Editing a nanobody against a bacterial RNA-binding protein

The target is a bacterial RNA-binding protein, or possibly one domain of it: MTTTFAVRGDYIQLDQLLKAANLVSSGGEAHAAVEAGLVKVDGRPESRKRAKLRVGQKVHFNGEDVLLVAEG

The starting binder is a nanobody, numbered sequentially along its chain: DVQLVESGGGLVQPGGSLRLSCAASGFDLNNYVFGWFRQAPGKEREFIGSIIVKVGIAFYAVSEKGRFTISRDNSKNTLYLQMNSLRPEDTAVYYCAAKEPKTAGDYDYWGQGTLVTVSS

Computed backbone of the complex, before any changes:
């Protein structure tokens, strides 16, 4: 399942995205998910909890895909 | 050798509850991420949820809407899937699976599945 998430400004940090898209309930859960290898960015495992993500990138987490799009 | 064996499937009426078990032999549960999946006839395999055993944190597919709960009992080396408010569309073969963290592949180890039938 793919949803979209609008990025205001230049980027959003991965842990912030996971929280803002309601894929996790806390920063601690976001960090645990990344450390456990559950998160891919553009098809590749991402181990940096605060990786900067920009429009056009796609995040995969536990069966969900989130495409980052421009606001407005 | 490592092995995952699901059990607890069966026939249940709509609105009922069922708890599935996944016995994980040869695994140190704390070193793996475990997932539950299901596959209904004629459909693609569907992710249900995962658990990072070391920290006890579970994640769920959005479509589950809070009906399912994943847990574990480390002393029995077993994972559970509690399913509530079951509906006919939950009829499927349910699988548990395991992956190594940080190597970031797909789930590499799979059980043979247990059949859940929800019918009046």
């Amino acid at each position: 399942m793919t949803t979209t998430f609008a990025v205001r400004g230049d980027y959003i940090q991965l842990d912030q995205l996971l929280k803002a898209a309601n894929l996790v309930s806390s920063g601690g859960e976001a960090h645990a998910a990344v450390e456990a290898g559950l998160v891919k960015v553009d098809g590749r495992p991402e181990s940096r909890k605060r990786a900067k993500l920009r429009v056009g990138q796609k995040v995969h987490f536990n069966g969900e895909d989130v495409l980052l799009v421009a606001e407005g | 050798d490592v092995q995952l064996v699901e059990s607890g499937g069966g026939l249940v009426q709509p609105g009922g509850s069922l708890r599935l078990s996944c016995a994980a032999s040869g695994f140190d549960l704390n070193n793996y991420v475990f997932g539950w999946f299901r596959q209904a006839p004629g459909k693609e395999r569907e992710f249900i949820g995962s658990i990072i055993v070391k920290v006890g944190i579970a994640f769920y597919a959005v479509s589950e809407k809070g009906r399912f709960t994943i847990s574990r009992d480390n002393s029995k080396n077993t994972l559970y899937l509690q399913m509530n408010s079951l509906r006919p569309e939950d009829t499927a073969v349910y699988y548990c699976a395991a992956k190594e963290p940080k190597t970031a592949g797909d789930y590499d180890y799979w059980g043979q599945g247990t059949l859940v039938t929800v019918s009046s």

All structures and effects on binding described here are computed predictions, not measurements.

Problem 1. What does Phe59Leu, in the binder's CDR2, do to the starting design?

Solution. Predicted binding is weaker, so the starting design remains the current lead. Phe59 lies against target Val24, Glu29, Ala33, Leu38 and Phe61. Leucine no longer reaches Val24 or Leu38, which suggests that this largely hydrophobic patch needs the breadth of the ring.

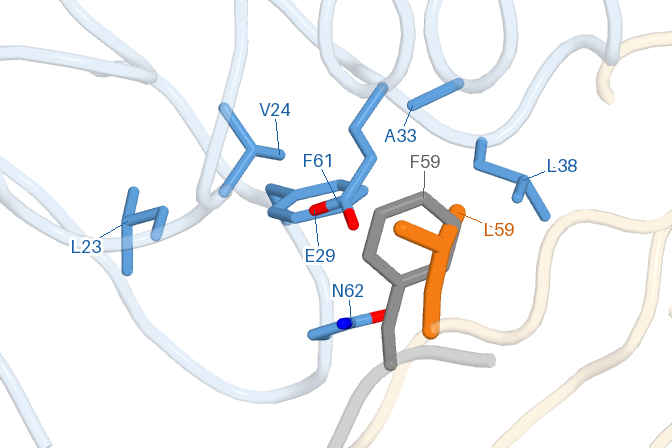
Phe59Leu, with the old side chain gray, the new one orange and target residues, including Val24, Leu38 and Phe61, blue. Here and below, any dashes link polar atoms that lie close in one sampled model; a bond that most other predictions lack is treated as absent in the text.

Problem 2. How does Pro101Tyr, in CDR3, fare?

Solution. The edit is predicted to strengthen binding and is carried forward. Proline touches only target Ala36, while tyrosine also rests against Glu35. Covering more of this target helix is the likely benefit.

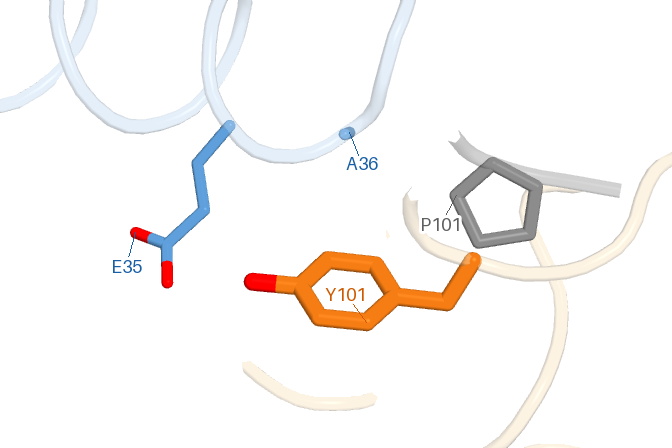
Pro101Tyr beside target Glu35 and Ala36.

Problem 3. What follows from lengthening a CDR3 acid with Asp106Glu?

Solution. Predicted binding is about the same, and the current lead keeps Asp106. Either acid forms a salt bridge with target Lys40, so the extra methylene seems to add nothing.

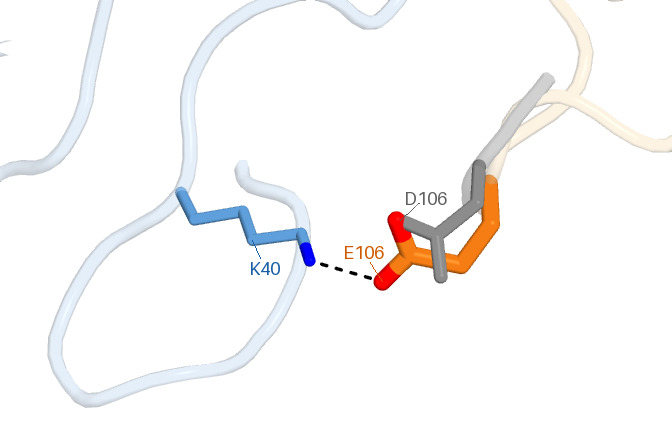
Asp106Glu beside target Lys40.

Problem 4. What happens when CDR3 takes both Lys102Gly and Ala104Gly?

Solution. The modelled interaction gets stronger, and both edits enter the current lead. Position 102 gives up its packing and salt bridge with target Glu35 and gains a backbone-to-backbone hydrogen bond with Ala36. Ala104 rests on target Pro45, whereas Gly104 only grazes Gly37 and Pro45. Binder Lys99 also shifts its hydrogen bonding from the backbone of target Ala36 to that of Gly37. A more flexible loop may settle better against the target, but this trial cannot credit either edit alone.

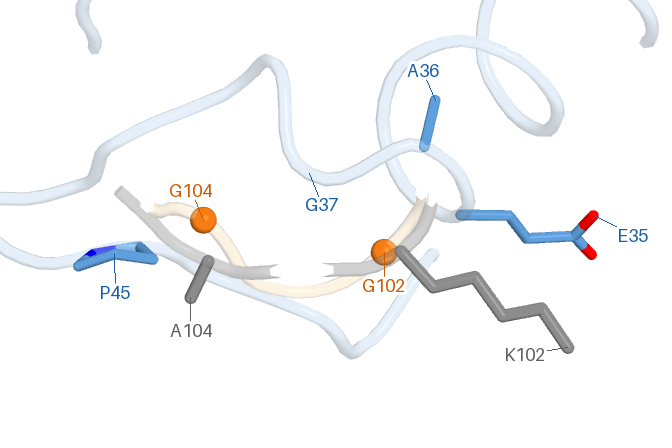
Lys102Gly and Ala104Gly with target Glu35, Ala36, Gly37 and Pro45.

Problem 5. Does the CDR3 pair Lys99Arg and Thr103Ser alter the prediction?

Solution. The pair is predicted to be tolerated without gain and is not kept. Arginine preserves the hydrogen bond to the backbone of target Gly37 and adds contact with Leu38, while serine, like threonine, only brushes Ala36. Elsewhere, binder Ile57 loses contact with target Glu29, so gains and losses may cancel.

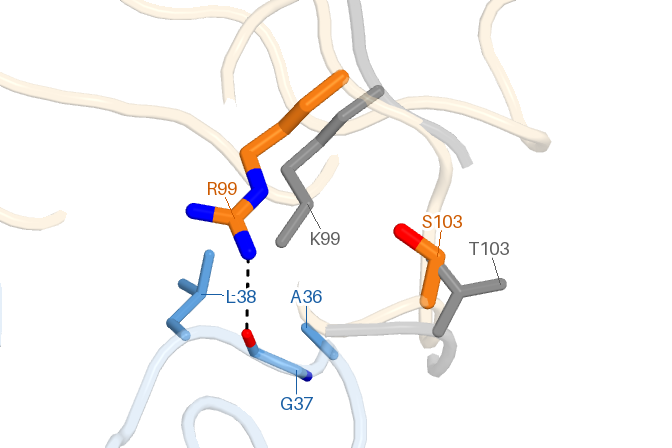
Lys99Arg and Thr103Ser with target Ala36, Gly37 and Leu38.

Problem 6. What is the effect of Val33Leu in CDR1?

Solution. This variant is expected to be a weaker binder, so Val33 stays. Valine sits against target Leu38, and leucine reaches Ala36 as well, but binder Lys99 loses its hydrogen bond to target Gly37. The larger side chain may disturb its neighbours more than the added contact is worth.

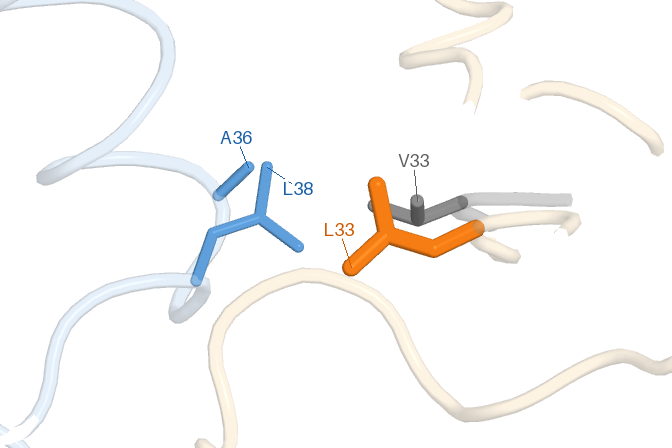
Val33Leu beside target Ala36 and Leu38.

Problem 7. How does the design respond to Gly102Asn in CDR3?

Solution. The modelled interaction is essentially unchanged, and Gly102 remains. Asparagine keeps the backbone hydrogen bond with target Ala36 and adds contact with Glu35. The backbone appears to matter more here than the side chain.

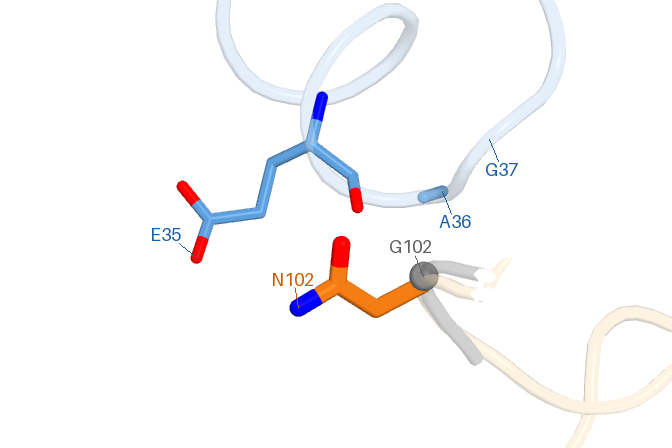
Gly102Asn with target Glu35, Ala36 and Gly37.

Problem 8. What does Ser50Asn do in CDR2?

Solution. Predicted binding is much stronger, and this variant becomes the current lead. Serine hardly touches target Leu38, whereas the longer amide of asparagine forms a hydrogen bond with target Asn62. That polar pairing probably contributes to the gain, which comes even though binder Lys99 loses its hydrogen bond to target Gly37.

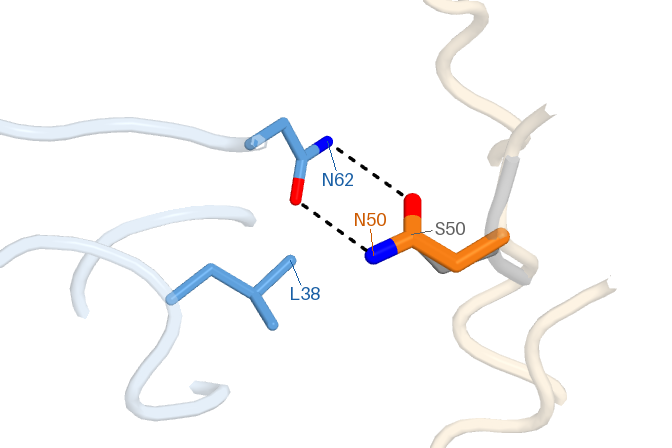
Ser50Asn beside target Leu38 and Asn62.

Problem 9. What results from combining Asn50Ser in CDR2 with Tyr101Ala in CDR3?

Solution. The combination is predicted to be very damaging and is dropped. Ser50 only skims target Leu38 and Asn62, without the hydrogen bond, and Ala101 retains just a faint touch on Ala36 where tyrosine covers Glu35 and Ala36. New hydrogen bonds, from the backbone of binder Tyr60 to target Asn62 and from binder Lys99 to target Gly37, do not compensate. Both edits remove side chains that helped earlier, so both plausibly contribute.

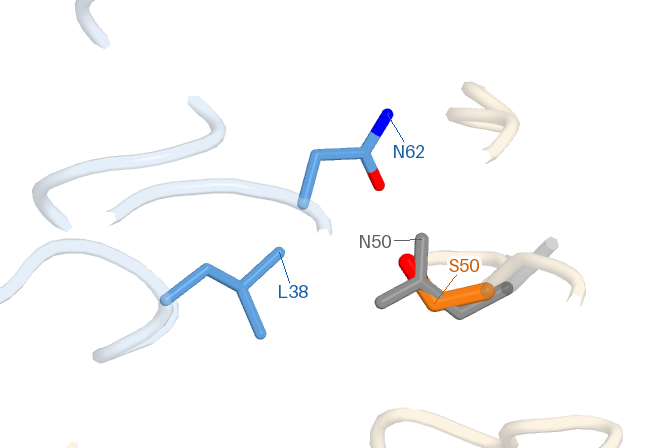
Asn50Ser beside target Leu38 and Asn62.

Problem 10. How does Ile52Tyr, in CDR2, affect the design?

Solution. The variant is expected to be a much weaker binder, and Ile52 is retained. Isoleucine nestles against target Ala32, Ala36 and Leu38. The tyrosine variant cannot be placed reliably on the target, so its contacts are unknown, though the ring may simply be too bulky for this spot.

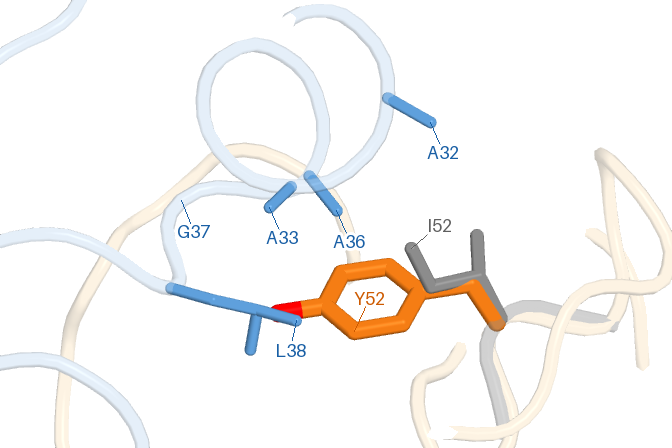
Ile52Tyr laid onto the earlier design's pose, with target residues including Ala32, Ala36 and Leu38.

Problem 11. What happens when Gly102Lys returns lysine to this CDR3 position?

Solution. Predicted binding stays about level, so the current lead keeps glycine. Lysine forms a salt bridge with target Glu35 while preserving the backbone hydrogen bond with Ala36. That bond therefore does not require glycine at 102, and the salt bridge brings no evident advantage, perhaps because water competes for both charges.

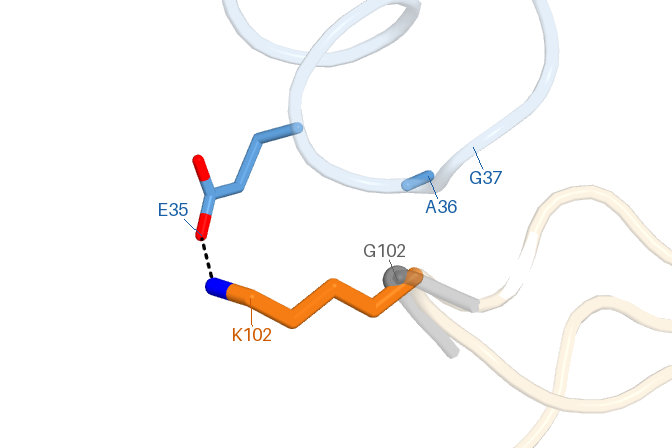
Gly102Lys with target Glu35, Ala36 and Gly37.

Problem 12. What is the outcome of Gly104Phe in CDR3?

Solution. The edit is predicted to weaken binding and is left out. Glycine lightly brushes target Gly37, Lys40 and Pro45, while phenylalanine lies against Gly37, Pro45, Glu46 and Ser47. The added contacts do not explain the result. One possibility is that the loop favors a backbone shape that glycine adopts more easily.

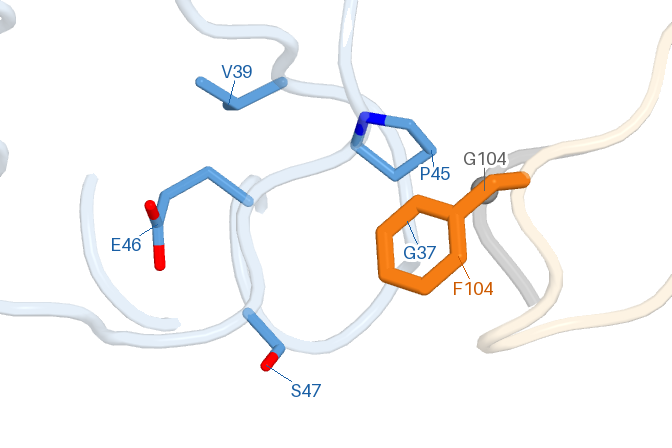
Gly104Phe with target residues including Gly37, Pro45, Glu46 and Ser47.

Problem 13. How do Val33Ala in CDR1 and Ile57Met in CDR2 act together?

Solution. The modelled interaction gets much weaker, and neither edit is kept. Alanine all but loses valine's contact with target Leu38. Methionine keeps isoleucine's contact with target Glu29 and adds Ala32, while binder Lys99 gains a hydrogen bond to Gly37 and contact with Leu38. Poorer packing at position 33 is a plausible cause, but a cost from methionine cannot be excluded.

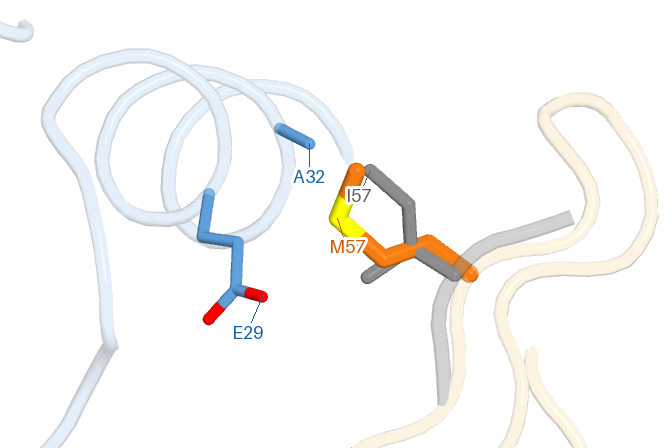
Ile57Met beside target Glu29 and Ala32.

Problem 14. What does Ile52Met do in CDR2?

Solution. Predicted binding is much weaker, so isoleucine stays. Both side chains touch target Ala32, Ala36 and Leu38, so the contacts alone offer no explanation. Taken with the tyrosine trial, this suggests that the site prefers the compact, branched shape of isoleucine to a longer side chain.

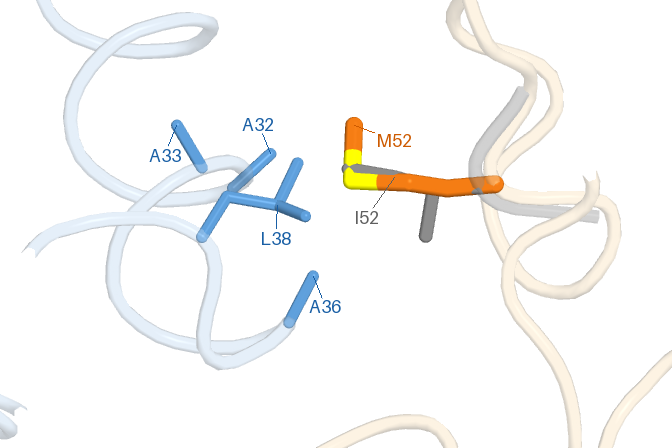
Ile52Met with target Ala32, Ala33, Ala36 and Leu38.

Problem 15. What comes of making Lys99Pro and Asp106Tyr together in CDR3?

Solution. The pair is predicted to weaken binding greatly and is discarded. In the current lead, Lys99 only grazes target Gly37 and Leu38, and Asp106 only grazes Lys40. Neither replacement holds a lasting contact with the target. Such small losses hardly account for the outcome, so a change in loop shape or charge pattern may be involved, with neither edit singled out.

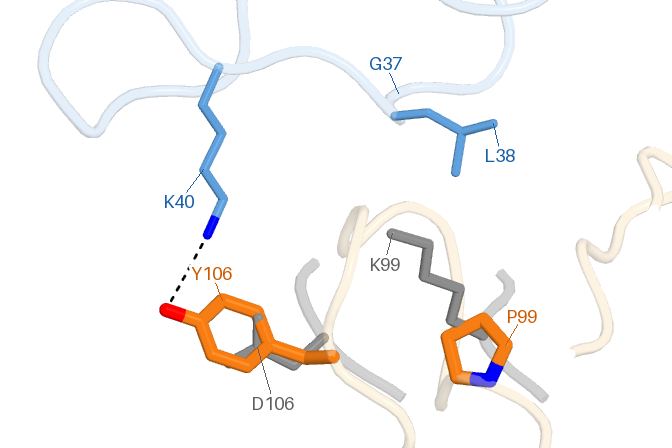
Lys99Pro and Asp106Tyr with target Gly37, Leu38 and Lys40.

Problem 16. How does the design fare with Asn50Ser in CDR2 and Lys99Gly in CDR3?

Solution. It is expected to be a far weaker binder, and the current lead stands. Here serine still forms a hydrogen bond with target Asn62, while Gly99 loses lysine's light touch on Gly37 and Leu38. The backbones of binder Thr103 and Gly104 gain hydrogen bonds with target Gly37, but binder Ile52 loses contact with Ala36, and binder Phe59 with Leu38. The pair seems to rearrange the interface at the expense of hydrophobic packing, and a hydrogen bond to Asn62 is not enough to offset that.

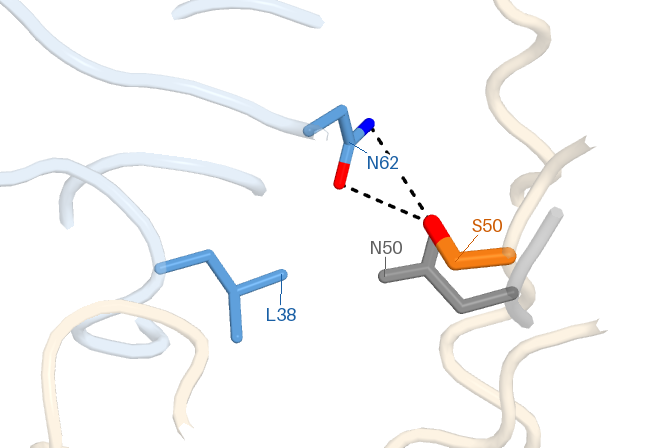
Asn50Ser with target Leu38 and Asn62.

The best design overall comes from trial 8 and carries Ser50Asn, Pro101Tyr, Lys102Gly and Ala104Gly. Its interface is modelled with confidence, and its predicted binding is much stronger than that of the starting design.

Its sequence is: DVQLVESGGGLVQPGGSLRLSCAASGFDLNNYVFGWFRQAPGKEREFIGNIIVKVGIAFYAVSEKGRFTISRDNSKNTLYLQMNSLRPEDTAVYYCAAKEYGTGGDYDYWGQGTLVTVSS

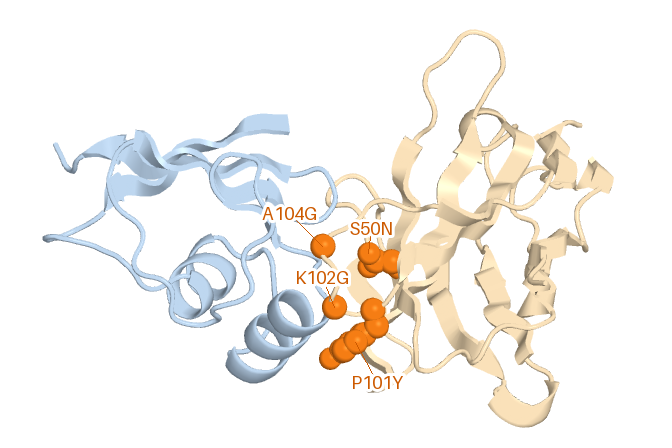
The whole final complex, with the target pale blue, the binder pale orange and the side chains that differ from the start as orange spheres.

The predictions favor a binder that fits closely over the target's hydrophobic patch around Ala32, Ala33, Ala36, Leu38 and Phe61. On the binder, that means a broad aromatic ring at 59, isoleucine at 52 and valine at 33. Around this core, they favor asparagine at 50 to pair with target Asn62, and tyrosine at 101 to cover Glu35 and Ala36. Binder Phe47, Ile57 and Val62 touch target Asn62, Glu29 and Glu64 respectively, but no trial tests them alone.

In CDR3, position 102 bonds to target Ala36 through its backbone and accepts glycine, asparagine or lysine, while 104 does better as glycine than as phenylalanine. The predictions argue against longer side chains at 33 and 52, leucine at 59, and the paired edits that remove Asn50, shrink Val33, or put proline or glycine at 99. Extra contacts alone are a poor guide on this target, where the modelled interaction appears to depend more on how well each side chain's shape fits.